# Side-chain substitutions in a minibinder against a bacterial PC4 domain

A protein surface that combines exposed strand edges with the face of a helix poses two chemical problems at once. The strands offer backbone groups that need well-aligned hydrogen-bond partners, while the helix offers nonpolar patches, bordered by charges, that need side chains of matching shape. The target here, a bacterial transcriptional coactivator p15 (PC4) C-terminal domain-containing protein, presents such a site to an 84-residue minibinder. All structures and binding effects described below come from computation, not experiment.

Target sequence: MTTNINNKPAQKPAMTLTDGALKAAIWRNEKEDGAFYSVTFSRTYKDKDGNYADAASFSGAELLRLSKLADRAYTEAHALREQRAAS

Starting binder sequence: SLSPEERVSRILRRFFRKLVRLSKKYSRIERVLSLIGDEAALEALKKALEKAVKAAQKEAEAELAEVAKEEGGDVYITLTIEVN

Co-folded model of the target and the binder:
Amino acid sequence: MTTNINNKPAQKPAMTLTDGALKAAIWRNEKEDGAFYSVTFSRTYKDKDGNYADAASFSGAELLRLSKLADRAYTEAHALREQRAAS
Amino acid sequence: SLSPEERVSRILRRFFRKLVRLSKKYSRIERVLSLIGDEAALEALKKALEKAVKAAQKEAEAELAEVAKEEGGDVYITLTIEVN
Repeated sequence: MTTNINNKPAQKPAMTLTDGALKAAIWRNEKEDGAFYSVTFSRTYKDKDGNYADAASFSGAELLRLSKLADRAYTEAHALREQRAAS
Repeated sequence: SLSPEERVSRILRRFFRKLVRLSKKYSRIERVLSLIGDEAALEALKKALEKAVKAAQKEAEAELAEVAKEEGGDVYITLTIEVN
């Protein structure tokens, strides 16, 4: 039994969109009746030790930018879905 | 009639604008409570914000799911988002 995050050797997003430190990850997920696409959001920051990490919390100005990023991510996920259906 | 892309754009814009309003409202209250040092009220405020954000998330995801059904049910947007 494997998990999607830690145990699968090749799991990575199909696409990652950015707006500065804000990221939208588009995931392709296989199911028995086909594939589906999902989008997750994060914000990259540098911790006190100098290491980069991701957070799922956002402030007001970041939320407005995230709205635009989410719109872009839907467009790209839909395009990926159409590309796969055409092949 | 609206394209699926425009419907999604409107849902996302409405959702994020609501989160901005919540963030601003709760920030103003948080500043007052912090100045007077009311830790119990601060904790209650945090939970109320979390609840309001989750309610908005649930509503927006339901609307997004309706668009996804019309498009064959295979593109989803997950709006698991915290506000501070």

In the starting model, the binder's first helix lies against the target's helical residues from Leu63 to Tyr74. The binder's strand pairs with the backbone of target Tyr37 and Val39, and its C-terminal loop pairs with target Ala56 and Phe58. Binder Glu71 and Asp74 meet target His78 and Arg81. Every substitution is made in the binder, and each mutant is compared with the parent, meaning the best design up to that point.

## S23L/V75Y

S23L/V75Y is predicted to diminish binding severely. In the parent, binder Ser23 only grazes target Gly60, while Val75 on the strand rests against target Tyr74 and Arg81. Both replacements are larger, so crowding is plausible, but the mutant cannot be placed reliably on the target and neither substitution can be singled out.

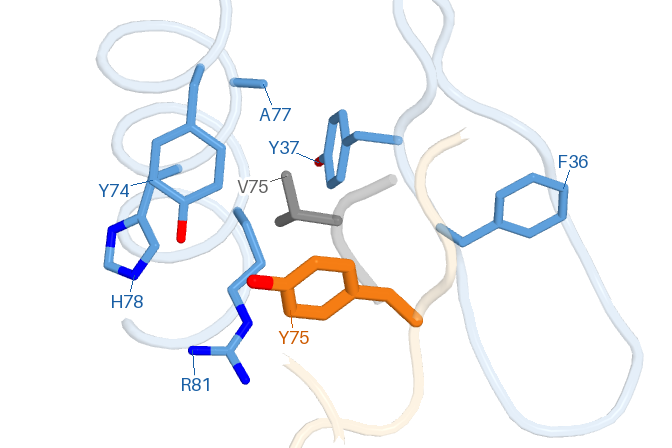
V75Y laid onto the parent's pose near target Tyr74, Ala77, His78 and Arg81, with the old side chain gray, the new one orange and target residues blue. Each close-up shows one of several predicted models, with close polar atoms joined by dashes; the text counts only contacts that most of the models share.

## T78N

T78N is computed to be favorable. This strand position keeps its backbone hydrogen bond with target Val39, and the asparagine adds packing against target Thr40. Nearby, binder Val75 gains contact with target Ala77. The longer, still polar side chain may lie better across the neighboring strand. This mutant becomes the parent.

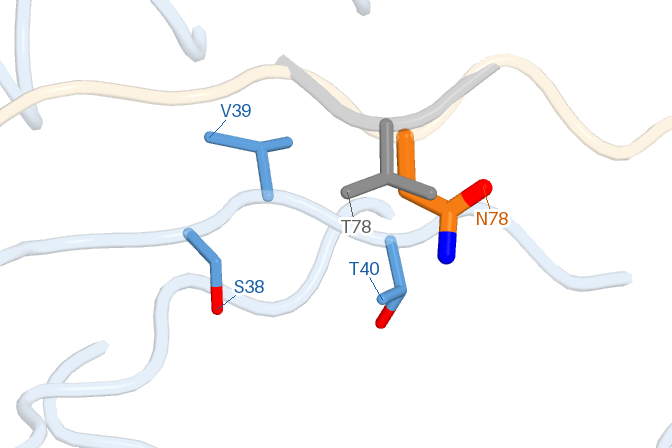
T78N beside target Ser38, Val39 and Thr40.

## E5D/L12F

The first-helix pair E5D/L12F is computed to be strongly unfavorable. Binder Glu5 packs against target Tyr74 and hydrogen-bonds to target His78, whereas the shorter aspartate scarcely reaches the tyrosine and loses the bond. Phe12 retains the leucine's contact with target Ala70 and extends to Asp71, but binder Phe16 loses target Ala70 and binder Val83 loses target Leu63. Lost reach, added bulk or both may unsettle the helix.

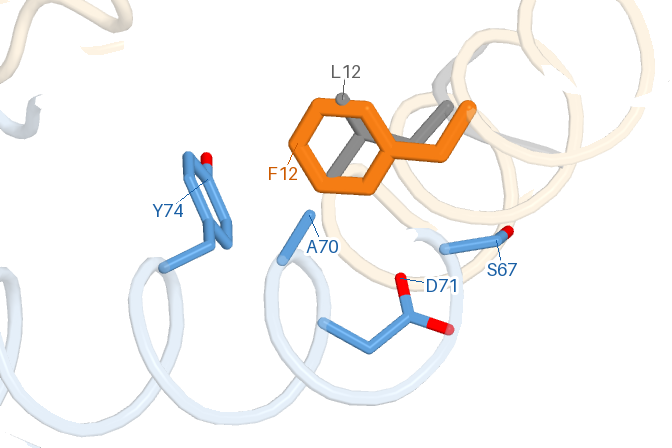
L12F near target Ser67, Ala70, Asp71 and Tyr74.

## V75I/N84H

V75I/N84H is predicted to boost binding. Binder Ile75 keeps the valine's contacts with target Tyr74, Ala77 and Arg81 and also reaches His78. At the binder's C-terminus, His84 preserves the backbone pairing with target Phe58 and gives up the asparagine's hydrogen bond to the target Ser59 backbone. In exchange, it bonds to target Ser57 and the Phe58 backbone and packs along Ser57 to Ser59.

Binder Glu71 also gains a hydrogen bond to target His78 and a salt bridge with Arg81. A slightly larger aliphatic group and a polar ring both appear suited to their surroundings, although their contributions cannot be separated. Both join Asn78 in the new parent.

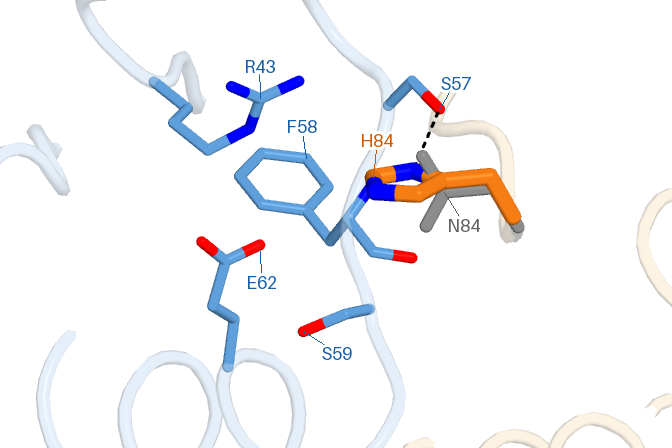
N84H near target Arg43, Ser57, Phe58, Ser59 and Glu62.

## V20A/Y26F

Predicted binding is essentially unchanged by V20A/Y26F. On the first helix, alanine still touches target Leu63 and Leu64 as valine does, and position 26 makes no lasting target contact with or without its hydroxyl. Binder Asp74 loses its packing on target Phe36, and binder His84 its side-chain bond to the target Phe58 backbone, at no evident cost. The parent is retained.

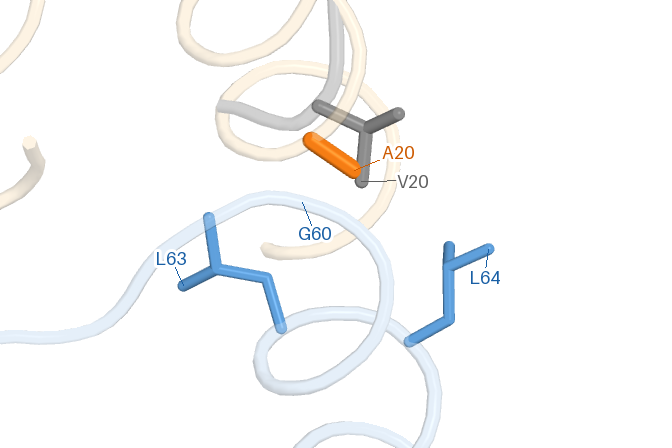
V20A beside target Gly60, Leu63 and Leu64.

## L19F

L19F is predicted to diminish binding sharply. Both leucine and phenylalanine at this helical position contact target Leu63, but the binder's C-terminal loop is disturbed: Val83 loses that same leucine, and His84 loses its side-chain hydrogen bonds to target Ser57 and Phe58. The rigid ring probably fits poorly where the binder's helix and loop converge on target Leu63.

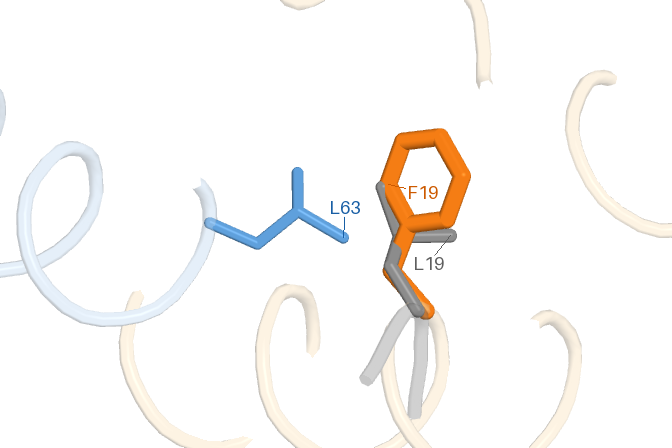
L19F beside target Leu63.

## L19H/H84F

For L19H/H84F, the computed effect is highly unfavorable. Binder His19 still meets target Leu63, though with a polar ring. Phe84 cannot form histidine's side-chain hydrogen bonds and keeps only a glancing contact with target Ser57. Binder Glu82 also loses its backbone pairing with target Phe58, suggesting that the loop has shifted. The result agrees with a poor fit for rings at position 19, but either substitution could be responsible.

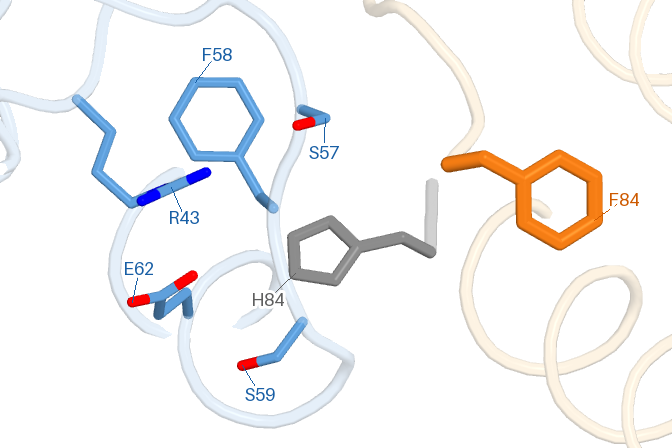
H84F near target Arg43, Ser57, Phe58, Ser59 and Glu62.

## V83I

V83I is computed to be neutral. Isoleucine in the binder's C-terminal loop packs against target Leu63 just as valine does. The extra carbon is apparently accommodated without finding a new partner, and the parent keeps Val83.

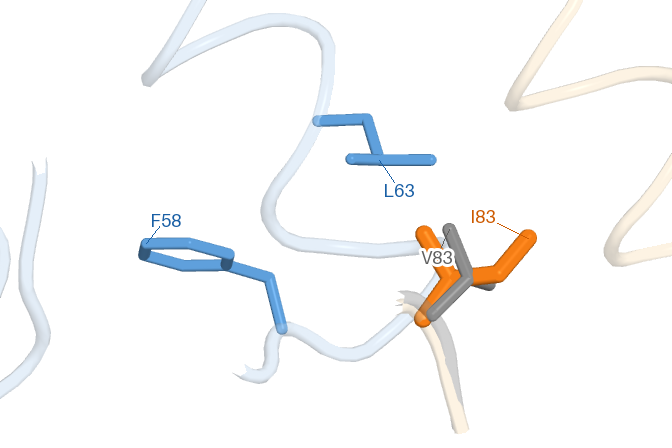
V83I near target Phe58 and Leu63.

## V20A/K24R

With V20A/K24R, predicted binding stays about the same. Binder Ala20 holds on to target Leu64 but no longer touches Leu63. A turn further along the helix, neither lysine nor arginine at position 24 engages the target steadily. Both positions seem peripheral, and neither substitution is kept.

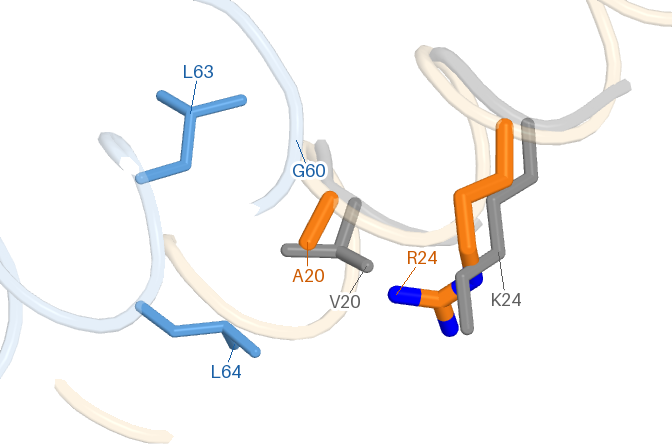
V20A/K24R near target Gly60, Leu63 and Leu64.

## V20A

V20A alone has no appreciable effect on computed binding. The alanine contacts target Leu63 and Leu64, while binder Glu71 loses a backbone hydrogen bond to target Arg81. Without an accompanying substitution to mask it, this result suggests that valine's branches contribute little here. The parent stands.

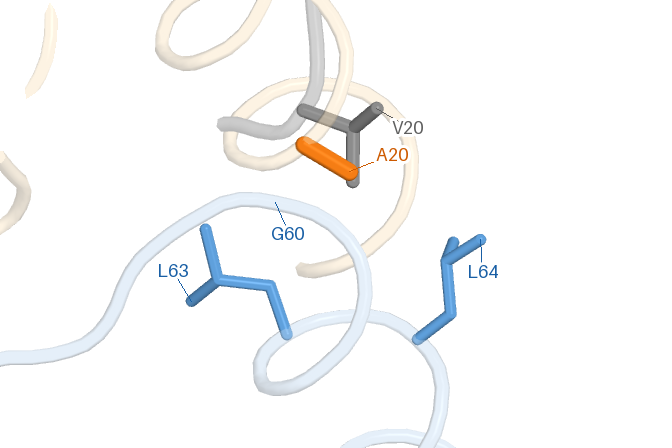
V20A beside target Gly60, Leu63 and Leu64.

## I77M

I77M is predicted neither to boost nor to diminish binding. Binder Ile77 points from the strand into a nonpolar patch formed by target Val39, Phe41 and Tyr74. Flexible methionine keeps these partners and reaches target Ala70 as well. Binder Asn78 regains contact with target Thr40, while binder Glu71 loses its bond to target His78. The patch seems to accept either shape, and isoleucine stays.

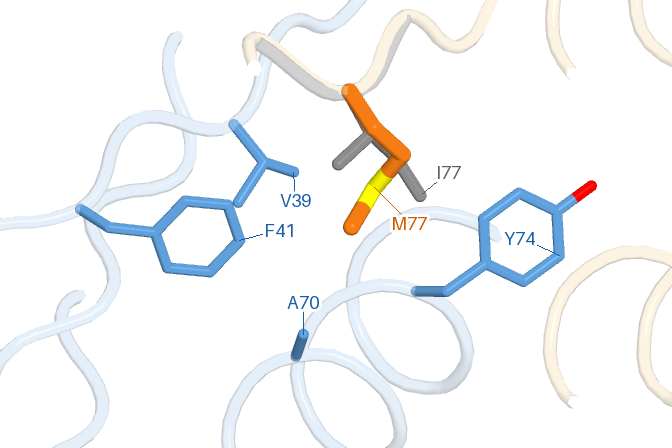
I77M among target Val39, Phe41, Ala70 and Tyr74.

## Y26F/I77M

Combining Y26F with I77M is also computed to be neutral. Binder Met77 again adds target Ala70 to the isoleucine's contacts, and position 26 remains without a steady partner. The wider nonpolar contact brings no net gain, so the parent is unchanged.

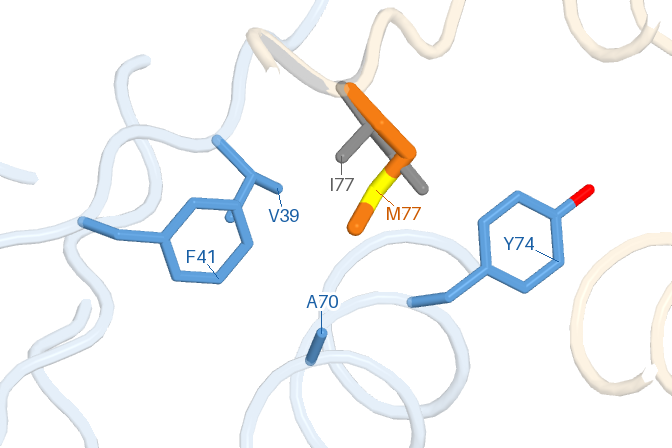
I77M among target Val39, Phe41, Ala70 and Tyr74.

## K24R

On its own, K24R leaves predicted binding much as it is. Binder Lys24 has no persistent target contact, and arginine merely brushes target Leu64. A leucine offers the guanidinium group no charge partner, which may explain the indifference. Lysine is retained.

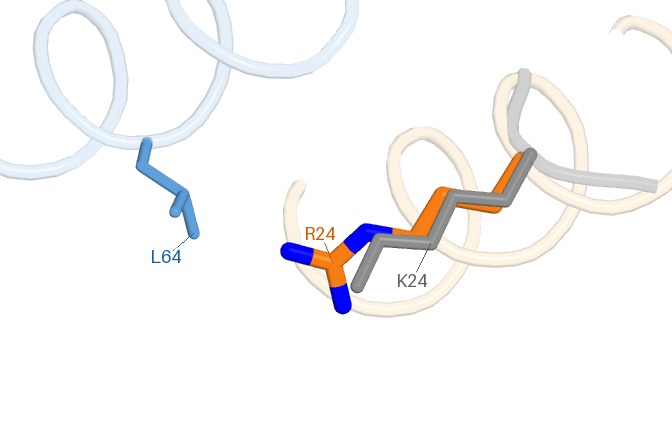
K24R near target Leu64.

## D74E/L79Q

A large loss of binding is predicted for D74E/L79Q. Binder Asp74, just before the strand, forms a salt bridge with target Arg81 and pairs with the target Tyr37 backbone. Glutamate has the same charge yet loses both, keeping only the packing on target Phe36.

Just after the strand, binder Leu79 hardly meets target Phe41, whereas glutamine packs against target Thr40 and Phe41 and bonds to the latter's backbone. However, binder Ile77 loses target Tyr74. Changes at either end may pull the strand out of place, which the new contacts evidently do not offset.

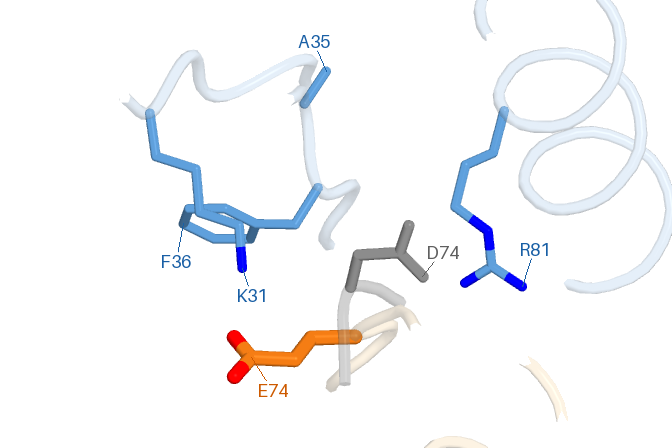
D74E near target Lys31, Ala35, Phe36 and Arg81.

## N78T/E82K

N78T/E82K is computed to be unfavorable. Binder position 78 still pairs with target Val39, and Lys82, like the glutamate in that loop position, pairs with target Ala56 and Phe58 and packs on Ser57. The contacts therefore do not explain the decline. Restoring threonine undoes an earlier favorable substitution, but the charge reversal may also contribute.

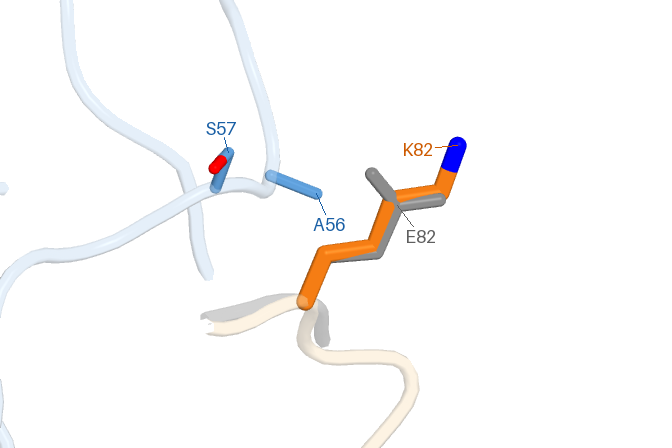
E82K beside target Ala56 and Ser57.

## K25R

No meaningful change in binding is predicted for K25R. Neither residue at this first-helix position makes a sustained target contact, and the charge is conserved. Binder Glu71 loses its hydrogen bond to target His78, which again appears dispensable. The substitution is not carried forward.

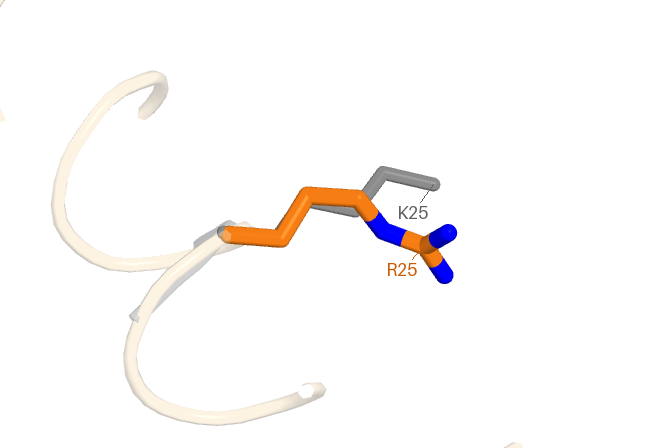
K25R, with no target residue close enough to be drawn.

## I75D/H84M

I75D/H84M is predicted to diminish binding. Binder Asp75 abandons the isoleucine's packing on target Tyr74, Ala77 and His78, instead forming a salt bridge with target Arg81 and a hydrogen bond to the Tyr37 backbone. Binder Asp74 loses its own bonds to those residues, so the new acid seems to displace its neighbor. Met84 preserves the packing and backbone pairing along target Ser57 to Ser59 but lacks histidine's side-chain hydrogen bonds. Either change could account for the loss.

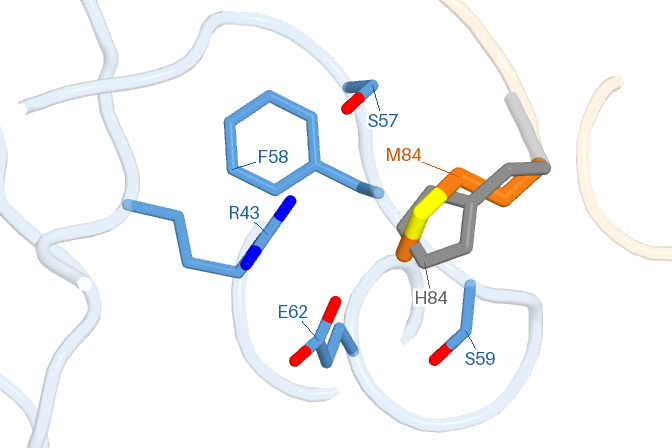
H84M near target Arg43, Ser57, Phe58, Ser59 and Glu62.

## F16L/E82L

The pair F16L/E82L is computed to be deeply unfavorable. In the parent, binder Phe16 spans target Leu63, Leu66, Ser67 and Ala70, and binder Glu82 lies along target Ala56 to Phe58. Leucine would cover less of the helix at position 16 and remove a charge at position 82. With no dependable model of this complex, both explanations remain tentative.

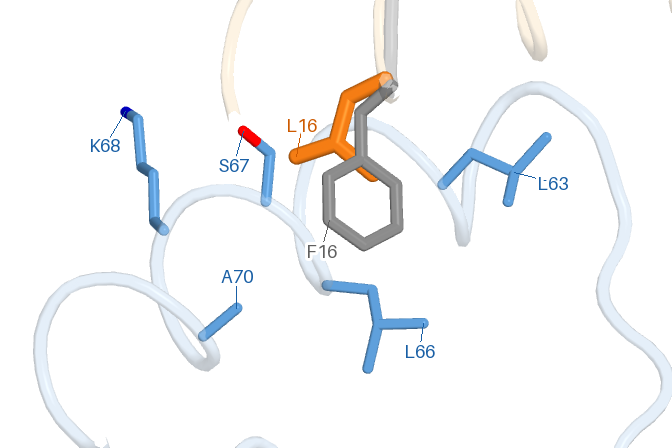
F16L laid onto the parent's pose near target Leu63, Leu66, Ser67 and Ala70.

## The final design and the demands of the site

The best design overall is V75I/T78N/N84H, which has a confidently modelled interface and is predicted to bind better than the starting binder.

Final binder sequence: SLSPEERVSRILRRFFRKLVRLSKKYSRIERVLSLIGDEAALEALKKALEKAVKAAQKEAEAELAEVAKEEGGDIYINLTIEVH

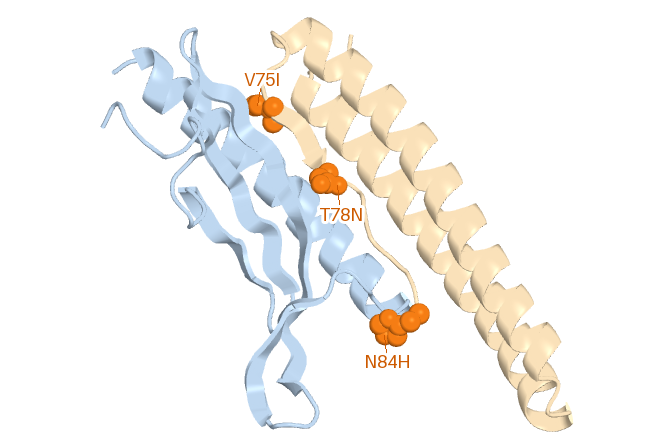
The final complex, with the target pale blue, the binder pale orange and the side chains that differ from the start as orange spheres.

Along the target's helical face, the predictions favor closely fitted nonpolar side chains: binder Leu12 and Phe16 around target Ala70, and binder Leu19 with valine or isoleucine at 83 on target Leu63. Binder Glu5 and Val8 cover target Tyr74. Positions 20 and 24 to 26 tolerate the modest changes examined, without predicted benefit.

Along the target's strands, the predictions favor continuous backbone pairing through binder Asp74, Tyr76, Asn78, Glu82 and His84. Binder Glu71 and Asp74 supply acids for target Arg81, Ile75 packs against the adjoining helix, and position 77 takes isoleucine or methionine. Asparagine is preferred to threonine at 78, and the best design ends in a ring that can both pack and hydrogen-bond beside target Ser57.

The clearest substitution to avoid is phenylalanine at binder position 19. Evidence from paired substitutions also argues, less directly, against lengthening Asp74, shrinking Glu5 or Phe16, enlarging Leu12, placing an acid or tyrosine at 75, or replacing Glu82 or His84 with nonpolar residues. At this site, the predictions favor small refinements of fit that leave the backbone pairing and the salt bridges to target Arg81 intact.